The starting design is a 120-residue nanobody (VHH) that rests mainly its CDR2 and CDR3 loops against uroporphyrinogen-III synthase from Erythrobacteraceae. All structures and binding effects here come from computation, not measurement.

Target: MTKAFAIRPEPGLSKTIAAGAARALPIAGVALFKVIPSGWTLPDLEAFDALLVGSANAFRHGGDKLSALTHLPVLAVGQTTADAARDAGFTVARVGSGGLQQVLDGIGGDFQHLLRLSGEDHVTLSSPADVQITERIVYRIGKVDLPEEVAAQLSKGALVLLHSAEAAQHFVNECNRLGVDRTHVSLCALGPRILEPVGEGWQAARAAASPNENDLLALAIAMCQE

Starting binder: QVQLVESGGGLVQAGGSLRLSCAASGSKFRINAMGWYRQAPGKQREVVATSFNNGFLRYADSVKGRFTISRDNDKNTVDLQMNNLKPEDTADYYCRALEIGGTGNGKFYWGQGTQVTVSS

This is the structural model for those sequences.
Amino acid sequence: MTKAFAIRPEPGLSKTIAAGAARALPIAGVALFKVIPSGWTLPDLEAFDALLVGSANAFRHGGDKLSALTHLPVLAVGQTTADAARDAGFTVARVGSGGLQQVLDGIGGDFQHLLRLSGEDHVTLSSPADVQITERIVYRIGKVDLPEEVAAQLSKGALVLLHSAEAAQHFVNECNRLGVDRTHVSLCALGPRILEPVGEGWQAARAAASPNENDLLALAIAMCQE
Amino acid sequence: QVQLVESGGGLVQAGGSLRLSCAASGSKFRINAMGWYRQAPGKQREVVATSFNNGFLRYADSVKGRFTISRDNDKNTVDLQMNNLKPEDTADYYCRALEIGGTGNGKFYWGQGTQVTVSS
Repeated sequence: MTKAFAIRPEPGLSKTIAAGAARALPIAGVALFKVIPSGWTLPDLEAFDALLVGSANAFRHGGDKLSALTHLPVLAVGQTTADAARDAGFTVARVGSGGLQQVLDGIGGDFQHLLRLSGEDHVTLSSPADVQITERIVYRIGKVDLPEEVAAQLSKGALVLLHSAEAAQHFVNECNRLGVDRTHVSLCALGPRILEPVGEGWQAARAAASPNENDLLALAIAMCQE
Repeated sequence: QVQLVESGGGLVQAGGSLRLSCAASGSKFRINAMGWYRQAPGKQREVVATSFNNGFLRYADSVKGRFTISRDNDKNTVDLQMNNLKPEDTADYYCRALEIGGTGNGKFYWGQGTQVTVSS
């Protein structure tokens, strides 16, 4: 029986493992990305009238310095970010539904001096003429090395579930670095674009019929059974 | 509905003092911030001073050391003591309150304004 691995980050990794278990497909989890707190400095707190936040990760990983900012109301990209803000002791003045630019465009004259807390790979925003935005990078997304013991298991025969092209690319790079024998590894991707960076030489490389978890897991089960 | 009523404006000579007061009524939720903004003729509205619910105070650079904001949470009032007034302080002064409660967006409320004129 071929061992199945999933390499997506949390919280999706746990969801995939649970969905596999519900279908009698044991999936081992190997997250190849993690959120890494970044060192950052508090700006002059008198300069701002609100926080602008595009990810719950800013609250989860911003560290003890966040407690100095709790007087500032939060303009959150969406409900998940708003909930994380409230759990961290903040009050929320806006909750978006269509991205951080939409939140920014919708502030009207209510806010003029925003402190943006973001990750290193944050989206570029177009600031309205009467709004000033100061940015602090409080986290980054780091690549995690594939464990050598997992690489050894892959060379003995495995199926790997791929949910993103970035994960697929990093997985391939790690297989190359560790000398994983591709001829024993099958790839099961959520969609065909995910397979574009993986190259040739795999035992099999297939994409789900539709880009959803049910079709992905059905394909994975079929591939494990050959 | 939150209603904000300002008072205390008027005409004063340079070097003089005025005290503005703002009272909020009709709030159903906690007032997160109360403060003062001003708008001079031909200029954009700018923040003067803000009192946040945790006691943090914000002042515009142009008024630091001359203006003092104070807040009475029991009465939902915010005052602005303005000392050593300069002609550049001439503006309409507006009280603003941010009400945040429950789930959803916070609401801003503005007063109708009070005129401060500083003559040289």

Residues are numbered sequentially along each chain, not by an antibody scheme. The binder's CDR2 lies against target Leu45, Glu46, His71 and Leu72, and forms a salt bridge to Asp49. CDR3 follows the target from Thr91 to Val95 and also reaches Pro73, Asp110 and Phe111. Each step modifies the incumbent, the best design so far.

Step 1 is p.Gly106Arg, at a CDR3 glycine whose backbone hydrogen-bonds to target Ala93 and Arg94. Predicted binding drops sharply, and the start remains the incumbent. The variant cannot be reliably placed on the target, perhaps because such a close backbone approach leaves no room for a long side chain.

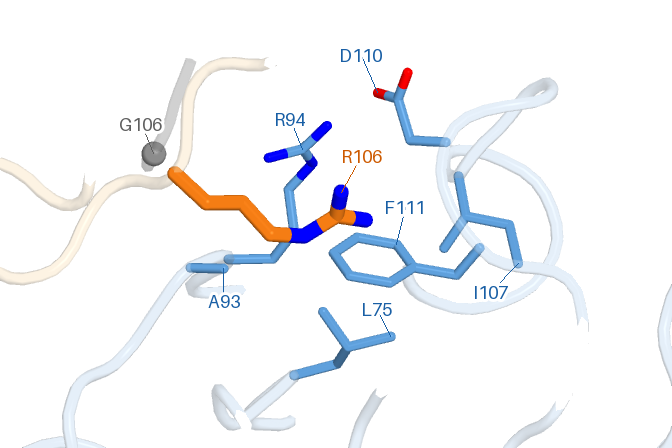
The p.Gly106Arg variant is laid onto the earlier pose, with the old residue gray, the new one orange and target residues, including Ala93 and Arg94, blue. These views use one predicted model apiece and draw its polar contacts as dashes; the text counts only contacts that most of the models share.

Step 2, p.Ile100Val, shortens a CDR3 side chain resting on target Thr91, Val92 and Ala93. The binder carrying it is predicted to outperform the incumbent, and replaces it. Valine keeps only the Thr91 contact, and binder Arg58 loses a hydrogen bond to target Ala47. A smaller residue may fit more comfortably, but the contacts do not explain the gain.

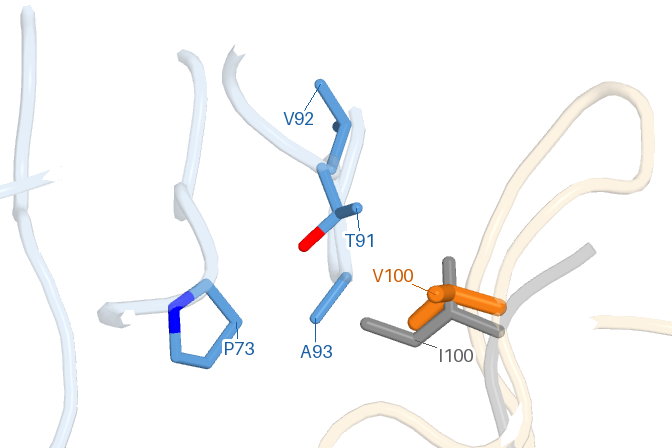
The p.Ile100Val substitution appears beside target Pro73, Thr91, Val92 and Ala93.

Step 3 combines p.Asn32Gln in CDR1 with p.Arg96Leu and p.Gly104Arg in CDR3. Asn32 hydrogen-bonds to target Thr91 and Arg96 to the backbone of target Asp110, while Gly104 grazes target Arg86. By the model's reckoning, this is a far weaker binder, and it is dropped. No dependable pose emerges. Leucine cannot supply arginine's side-chain hydrogen bond, and Arg104 may repel target Arg86, but the effects cannot be separated.

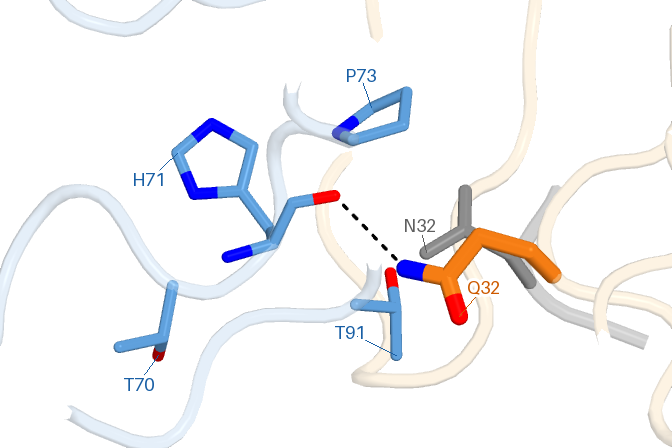
The p.Asn32Gln substitution is drawn with target His71, Pro73 and Thr91.

Step 4 makes p.Phe56Gly in CDR2, with p.Gly102Glu and p.Gly104Leu in CDR3. Phe56 lies against target Leu45, Glu46 and His71, and both glycines brush target Arg86. The variant is a better predicted binder and becomes the incumbent.

Gly56 only skims His71, the Glu102 backbone hydrogen-bonds to Arg86, and Leu104 has no steady partner. Binder Phe52 gains contact with target Asp49 and Pro73, and binder Leu57 with target Glu46, while binder Asn32 and Arg58 each lose a hydrogen bond. Removing the ring may let CDR2 settle differently, though no single substitution can take the credit.

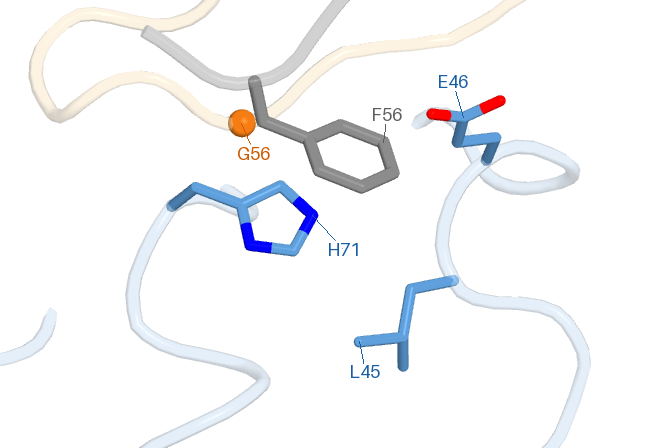
The p.Phe56Gly site is shown with target Leu45, Glu46 and His71.

Step 5 brings p.Asn53Ser and p.Gly56Pro to CDR2 and p.Gly101Thr to CDR3. Gly56 lightly touches target His71, and the other two have no lasting contact. Modelled binding rises, and all three substitutions carry forward.

Pro56 nestles against target Leu45, Glu46 and His71, while Ser53 and Thr101 remain without steady partners. The pose shifts: in the binder's framework, Tyr37 now meets target Asp110 and hydrogen-bonds to its backbone, and the binder's own Glu46 meets target Gln112. The contacts just gained by Phe52 and Leu57 disappear. Proline may restore packing while stiffening the loop, but its contribution is not isolated.

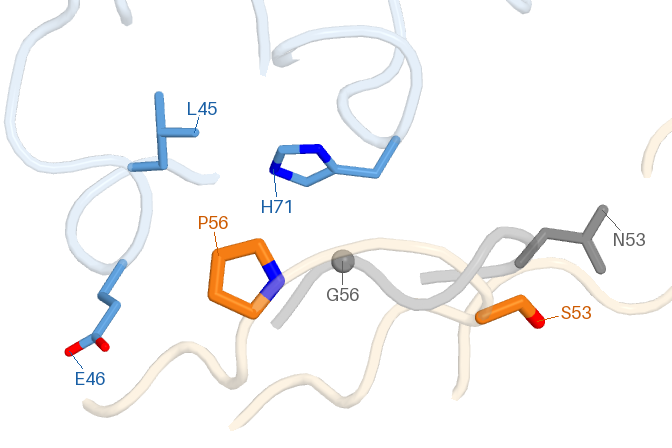
The p.Gly56Pro and p.Asn53Ser substitutions appear with target Leu45, Glu46 and His71.

Step 6, p.Val100Thr, puts a hydroxyl on the CDR3 residue that leans on target Thr91. This binder roughly matches the incumbent in predicted binding, so valine stays. Threonine, similar in shape, keeps the packing and adds a hydrogen bond to Thr91. That bond may only repay the cost of taking the hydroxyl out of water.

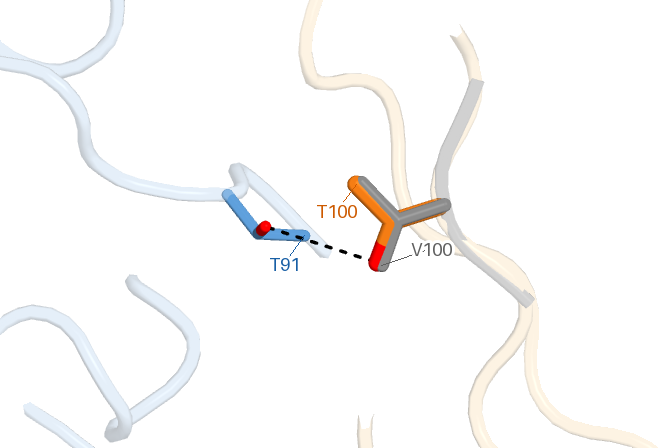
The p.Val100Thr substitution sits beside target Thr91.

Step 7 joins p.Phe52Asp and p.Asn54Pro in CDR2 with p.Val100Ile. Phe52 rests on target His71 and Leu72, Asn54 grazes His71, and Val100 contacts target Thr91. The model rates the variant far weaker than the incumbent, which stands. There is no trustworthy pose, but trading an aromatic ring for a negative charge near target Asp49 is a plausible cost. Isoleucine also reverses the favorable change of step 2.

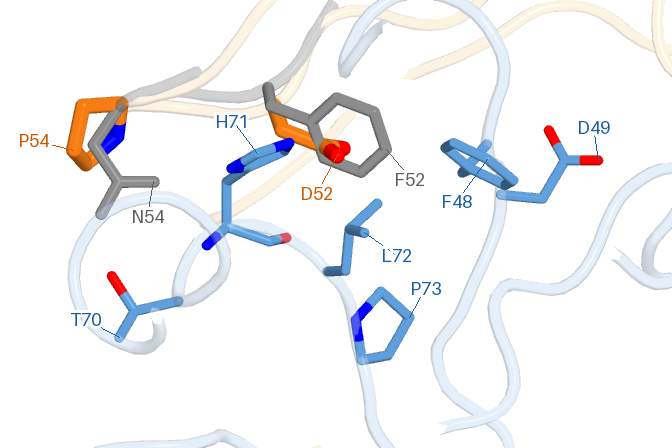
Laid onto the earlier pose, p.Phe52Asp and p.Asn54Pro appear with target Asp49, His71 and Leu72.

Step 8 makes p.Arg58Lys in CDR2, with p.Leu104His and p.Asn105Leu in CDR3. In the incumbent, Arg58 touches target Ala47, hydrogen-bonds to its backbone and forms the Asp49 salt bridge. Leu104 now lies against target Arg86, Gly89 and Phe90 and pairs backbones with Val92, while Asn105 hydrogen-bonds to target Arg86. The variant is computed to be a much worse binder and is set aside.

Lys58 keeps the salt bridge and hydrogen-bonds to target His113 instead of Ala47. His104 loses Gly89 and Phe90, and Leu105 loses the Arg86 bond. Any of these losses could matter, even with the charge pairing intact.

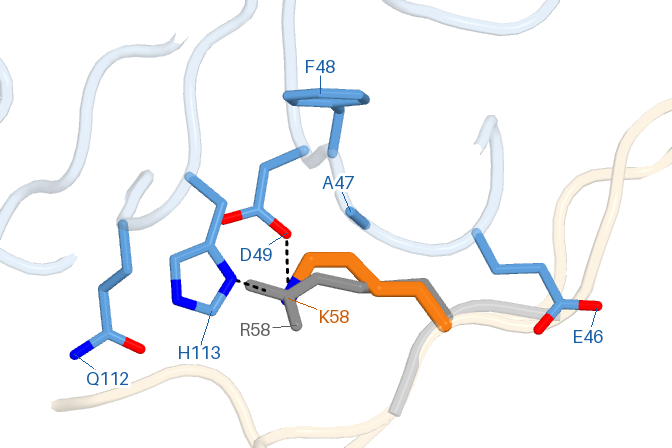
The p.Arg58Lys substitution is drawn among target Ala47, Phe48, Asp49 and His113.

Step 9 combines p.Gly55Thr in CDR2 with p.Asn105His and p.Phe108Leu in CDR3. Gly55 brushes target His71, Asn105 bonds to target Arg86, and Phe108 sits against target Pro73 and Phe111. Binding falls steeply, per the model, and the incumbent stays. The variant has no convincing placement. Leucine may cover the nonpolar patch less well than a ring, or threonine may strain a loop that suits glycine.

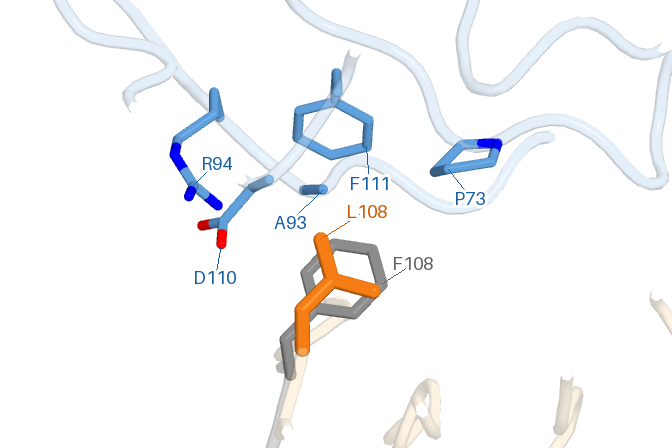
The p.Phe108Leu substitution appears with target Pro73, Asp110 and Phe111.

Step 10 introduces p.Asn54Gln, p.Arg58Asn and p.Val100Phe. Asn54 skims target His71, Arg58 holds target Ala47 and Asp49, and Val100 meets target Thr91. The resulting binder is predicted to underperform the incumbent badly and is discarded. Its pose is uncertain, but short, neutral asparagine cannot make the salt bridge, and phenylalanine may be too bulky at position 100.

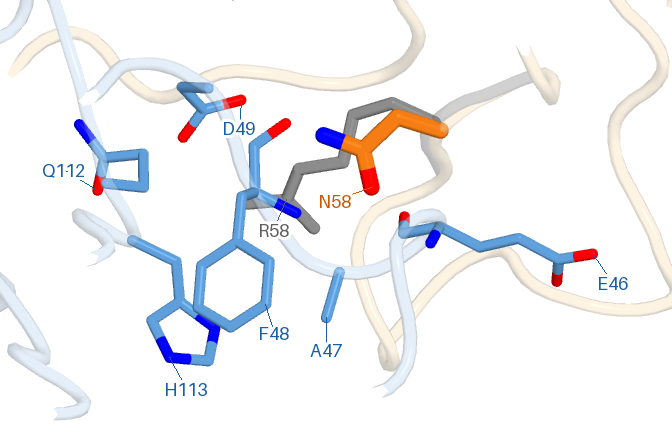
The p.Arg58Asn substitution, overlaid on the earlier pose, is shown with target Ala47, Asp49 and His113.

Step 11, p.Pro56Ile, changes the CDR2 residue lying against target Leu45, Glu46 and His71. By the model's reckoning, the variant is about as good as the incumbent, so proline is kept. Isoleucine reaches the same residues, although the framework contact with target Gln112 is lost. This suggests that proline's rigidity is dispensable when another aliphatic side chain covers the patch.

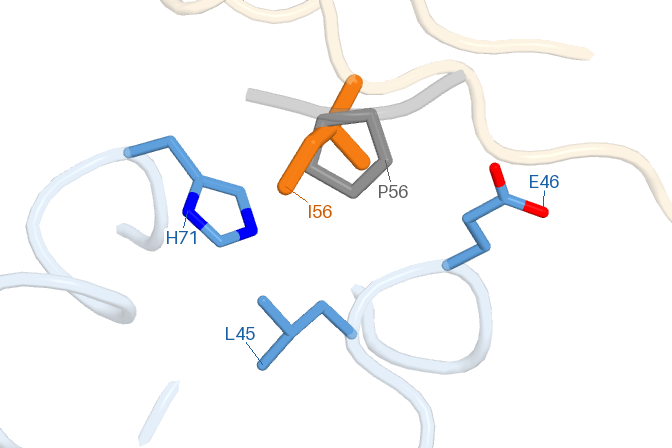
The p.Pro56Ile substitution sits beside target Leu45, Glu46 and His71.

Step 12 makes p.Asn32Glu in CDR1, with p.Leu98Asn and p.Phe108Pro in CDR3. Asn32 and Leu98 lightly touch target Thr91, Leu98 also grazes target Pro73, and Phe108 covers target Pro73 and Phe111. The variant is expected to be a far worse binder and is not kept. No reliable complex results. As in step 9, losing the ring is one suspect, and proline may also distort the backbone.

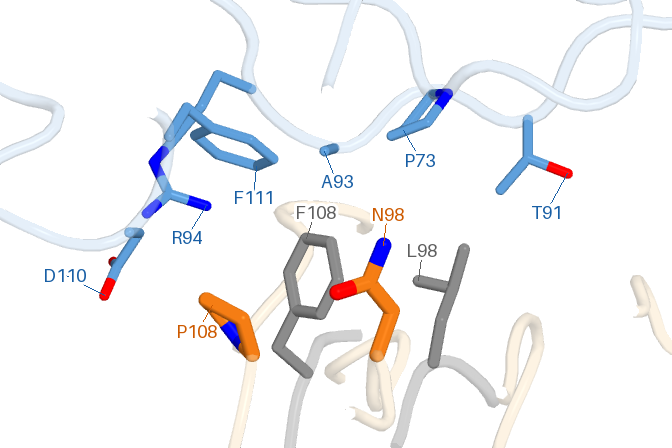
The p.Phe108Pro and p.Leu98Asn substitutions are drawn with target Pro73, Thr91 and Phe111.

Step 13 combines p.Asn54Asp, p.Leu104Gly and p.Gly106Ser. Asn54 brushes target His71, Leu104 rests on target Arg86, Gly89 and Phe90, and both Leu104 and Gly106 pair backbones with target Val92. Predicted binding drops sharply, leaving the incumbent in place. The model cannot settle on a pose. Removing leucine's side chain probably costs packing, and serine may crowd position 106, as proposed for arginine in step 1.

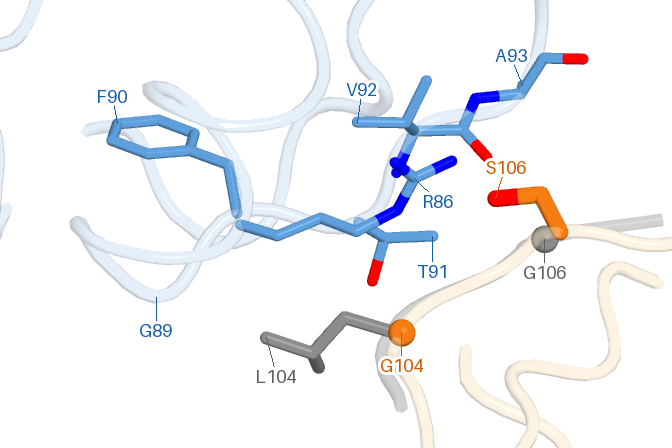
Laid onto the earlier pose, p.Leu104Gly and p.Gly106Ser appear with target Arg86, Gly89, Phe90 and Val92.

Step 14 introduces p.Pro56His, p.Val100Ile and p.Leu104Thr. Pro56 contacts target Leu45, Glu46 and His71, Val100 meets target Thr91, and Leu104 covers the patch around target Phe90. This binder falls far short of the incumbent in the prediction and is dropped.

His56 keeps only His71, Ile100 adds target Ala93, and Thr104 merely grazes target Arg86. Binder Asn105 loses its Arg86 bond. Gains elsewhere, including a salt bridge from binder Lys64 to target Glu46, apparently cannot offset the losses.

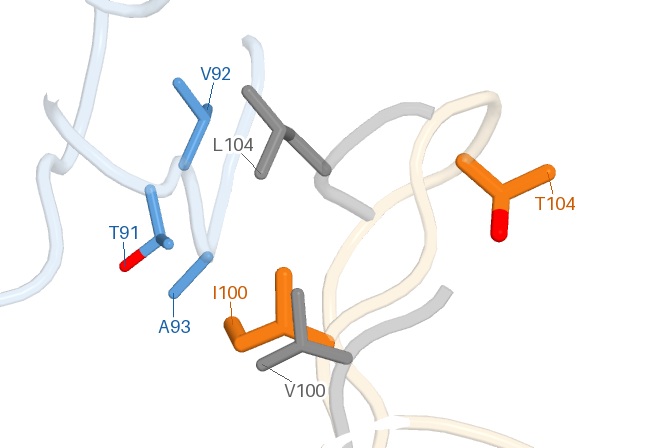
The p.Leu104Thr and p.Val100Ile substitutions appear with target Thr91, Val92 and Ala93, the old binder laid onto the new pose.

Step 15 joins p.Leu57Gln and p.Arg58Lys in CDR2 with p.Leu104Phe. Leu57 skims target Glu46, Arg58 holds target Ala47 and Asp49, and Leu104 lies against target Arg86, Gly89 and Phe90. The model judges the variant much weaker, and the incumbent stays.

The pose shifts. Gln57 still only skims Glu46, Lys58 bonds to target His113 but makes no salt bridge, and Phe104 scarcely reaches Arg86. Binder Tyr37 and Glu46 lose target Asp110 and Gln112, respectively. The ring may not fit where leucine does, though lysine could be equally responsible.

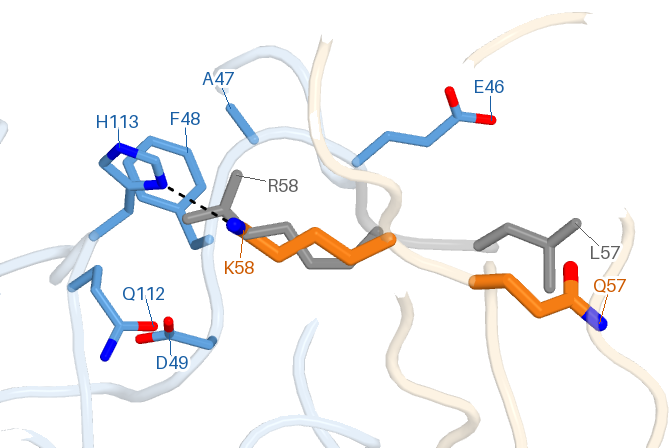
The p.Arg58Lys and p.Leu57Gln substitutions are drawn with target Glu46, Ala47, Asp49 and His113.

The best design overall is the one from step 5, predicted to bind far better than the start, with a confidently modelled interface. It carries p.Asn53Ser, p.Phe56Pro, p.Ile100Val, p.Gly101Thr, p.Gly102Glu and p.Gly104Leu.

Final binder: QVQLVESGGGLVQAGGSLRLSCAASGSKFRINAMGWYRQAPGKQREVVATSFSNGPLRYADSVKGRFTISRDNDKNTVDLQMNNLKPEDTADYYCRALEVTETLNGKFYWGQGTQVTVSS

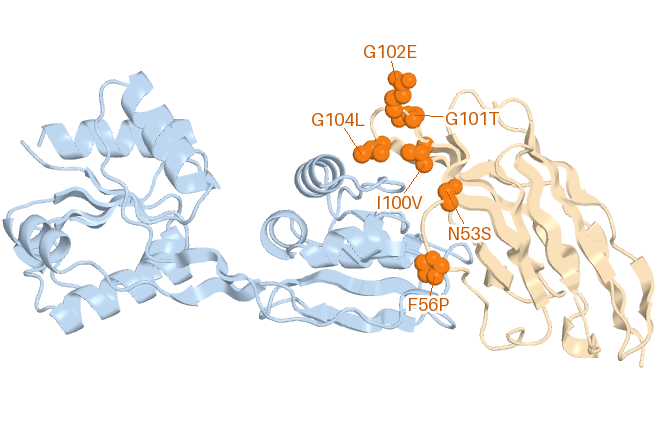
The whole final complex shows the target in pale blue, the binder in pale orange and the side chains that differ from the start as orange spheres.

On this largely loop-built surface, the predictions favor a binder with closely fitted nonpolar side chains and hydrogen bonds to the target's backbone. In CDR2, that means Phe52 against target His71 and Leu72, proline or isoleucine at 56, and Arg58 linking target Ala47 and Asp49. In CDR3, it means compact valine or threonine at 100, Leu104 and Gly106 pairing with target Val92, Asn105 bonding to target Arg86, and aromatic Phe108 on target Pro73 and Phe111. Binder Arg96, with framework Tyr37 and Arg45, holds target Asp110.

The predictions argue most directly against arginine at 106 and the bulkier isoleucine at 100. They also disfavor variants that replace Phe52, Arg58, Arg96, Leu104, Asn105 or Phe108, even conservatively in some cases, although those substitutions always come in groups and their individual costs remain uncertain.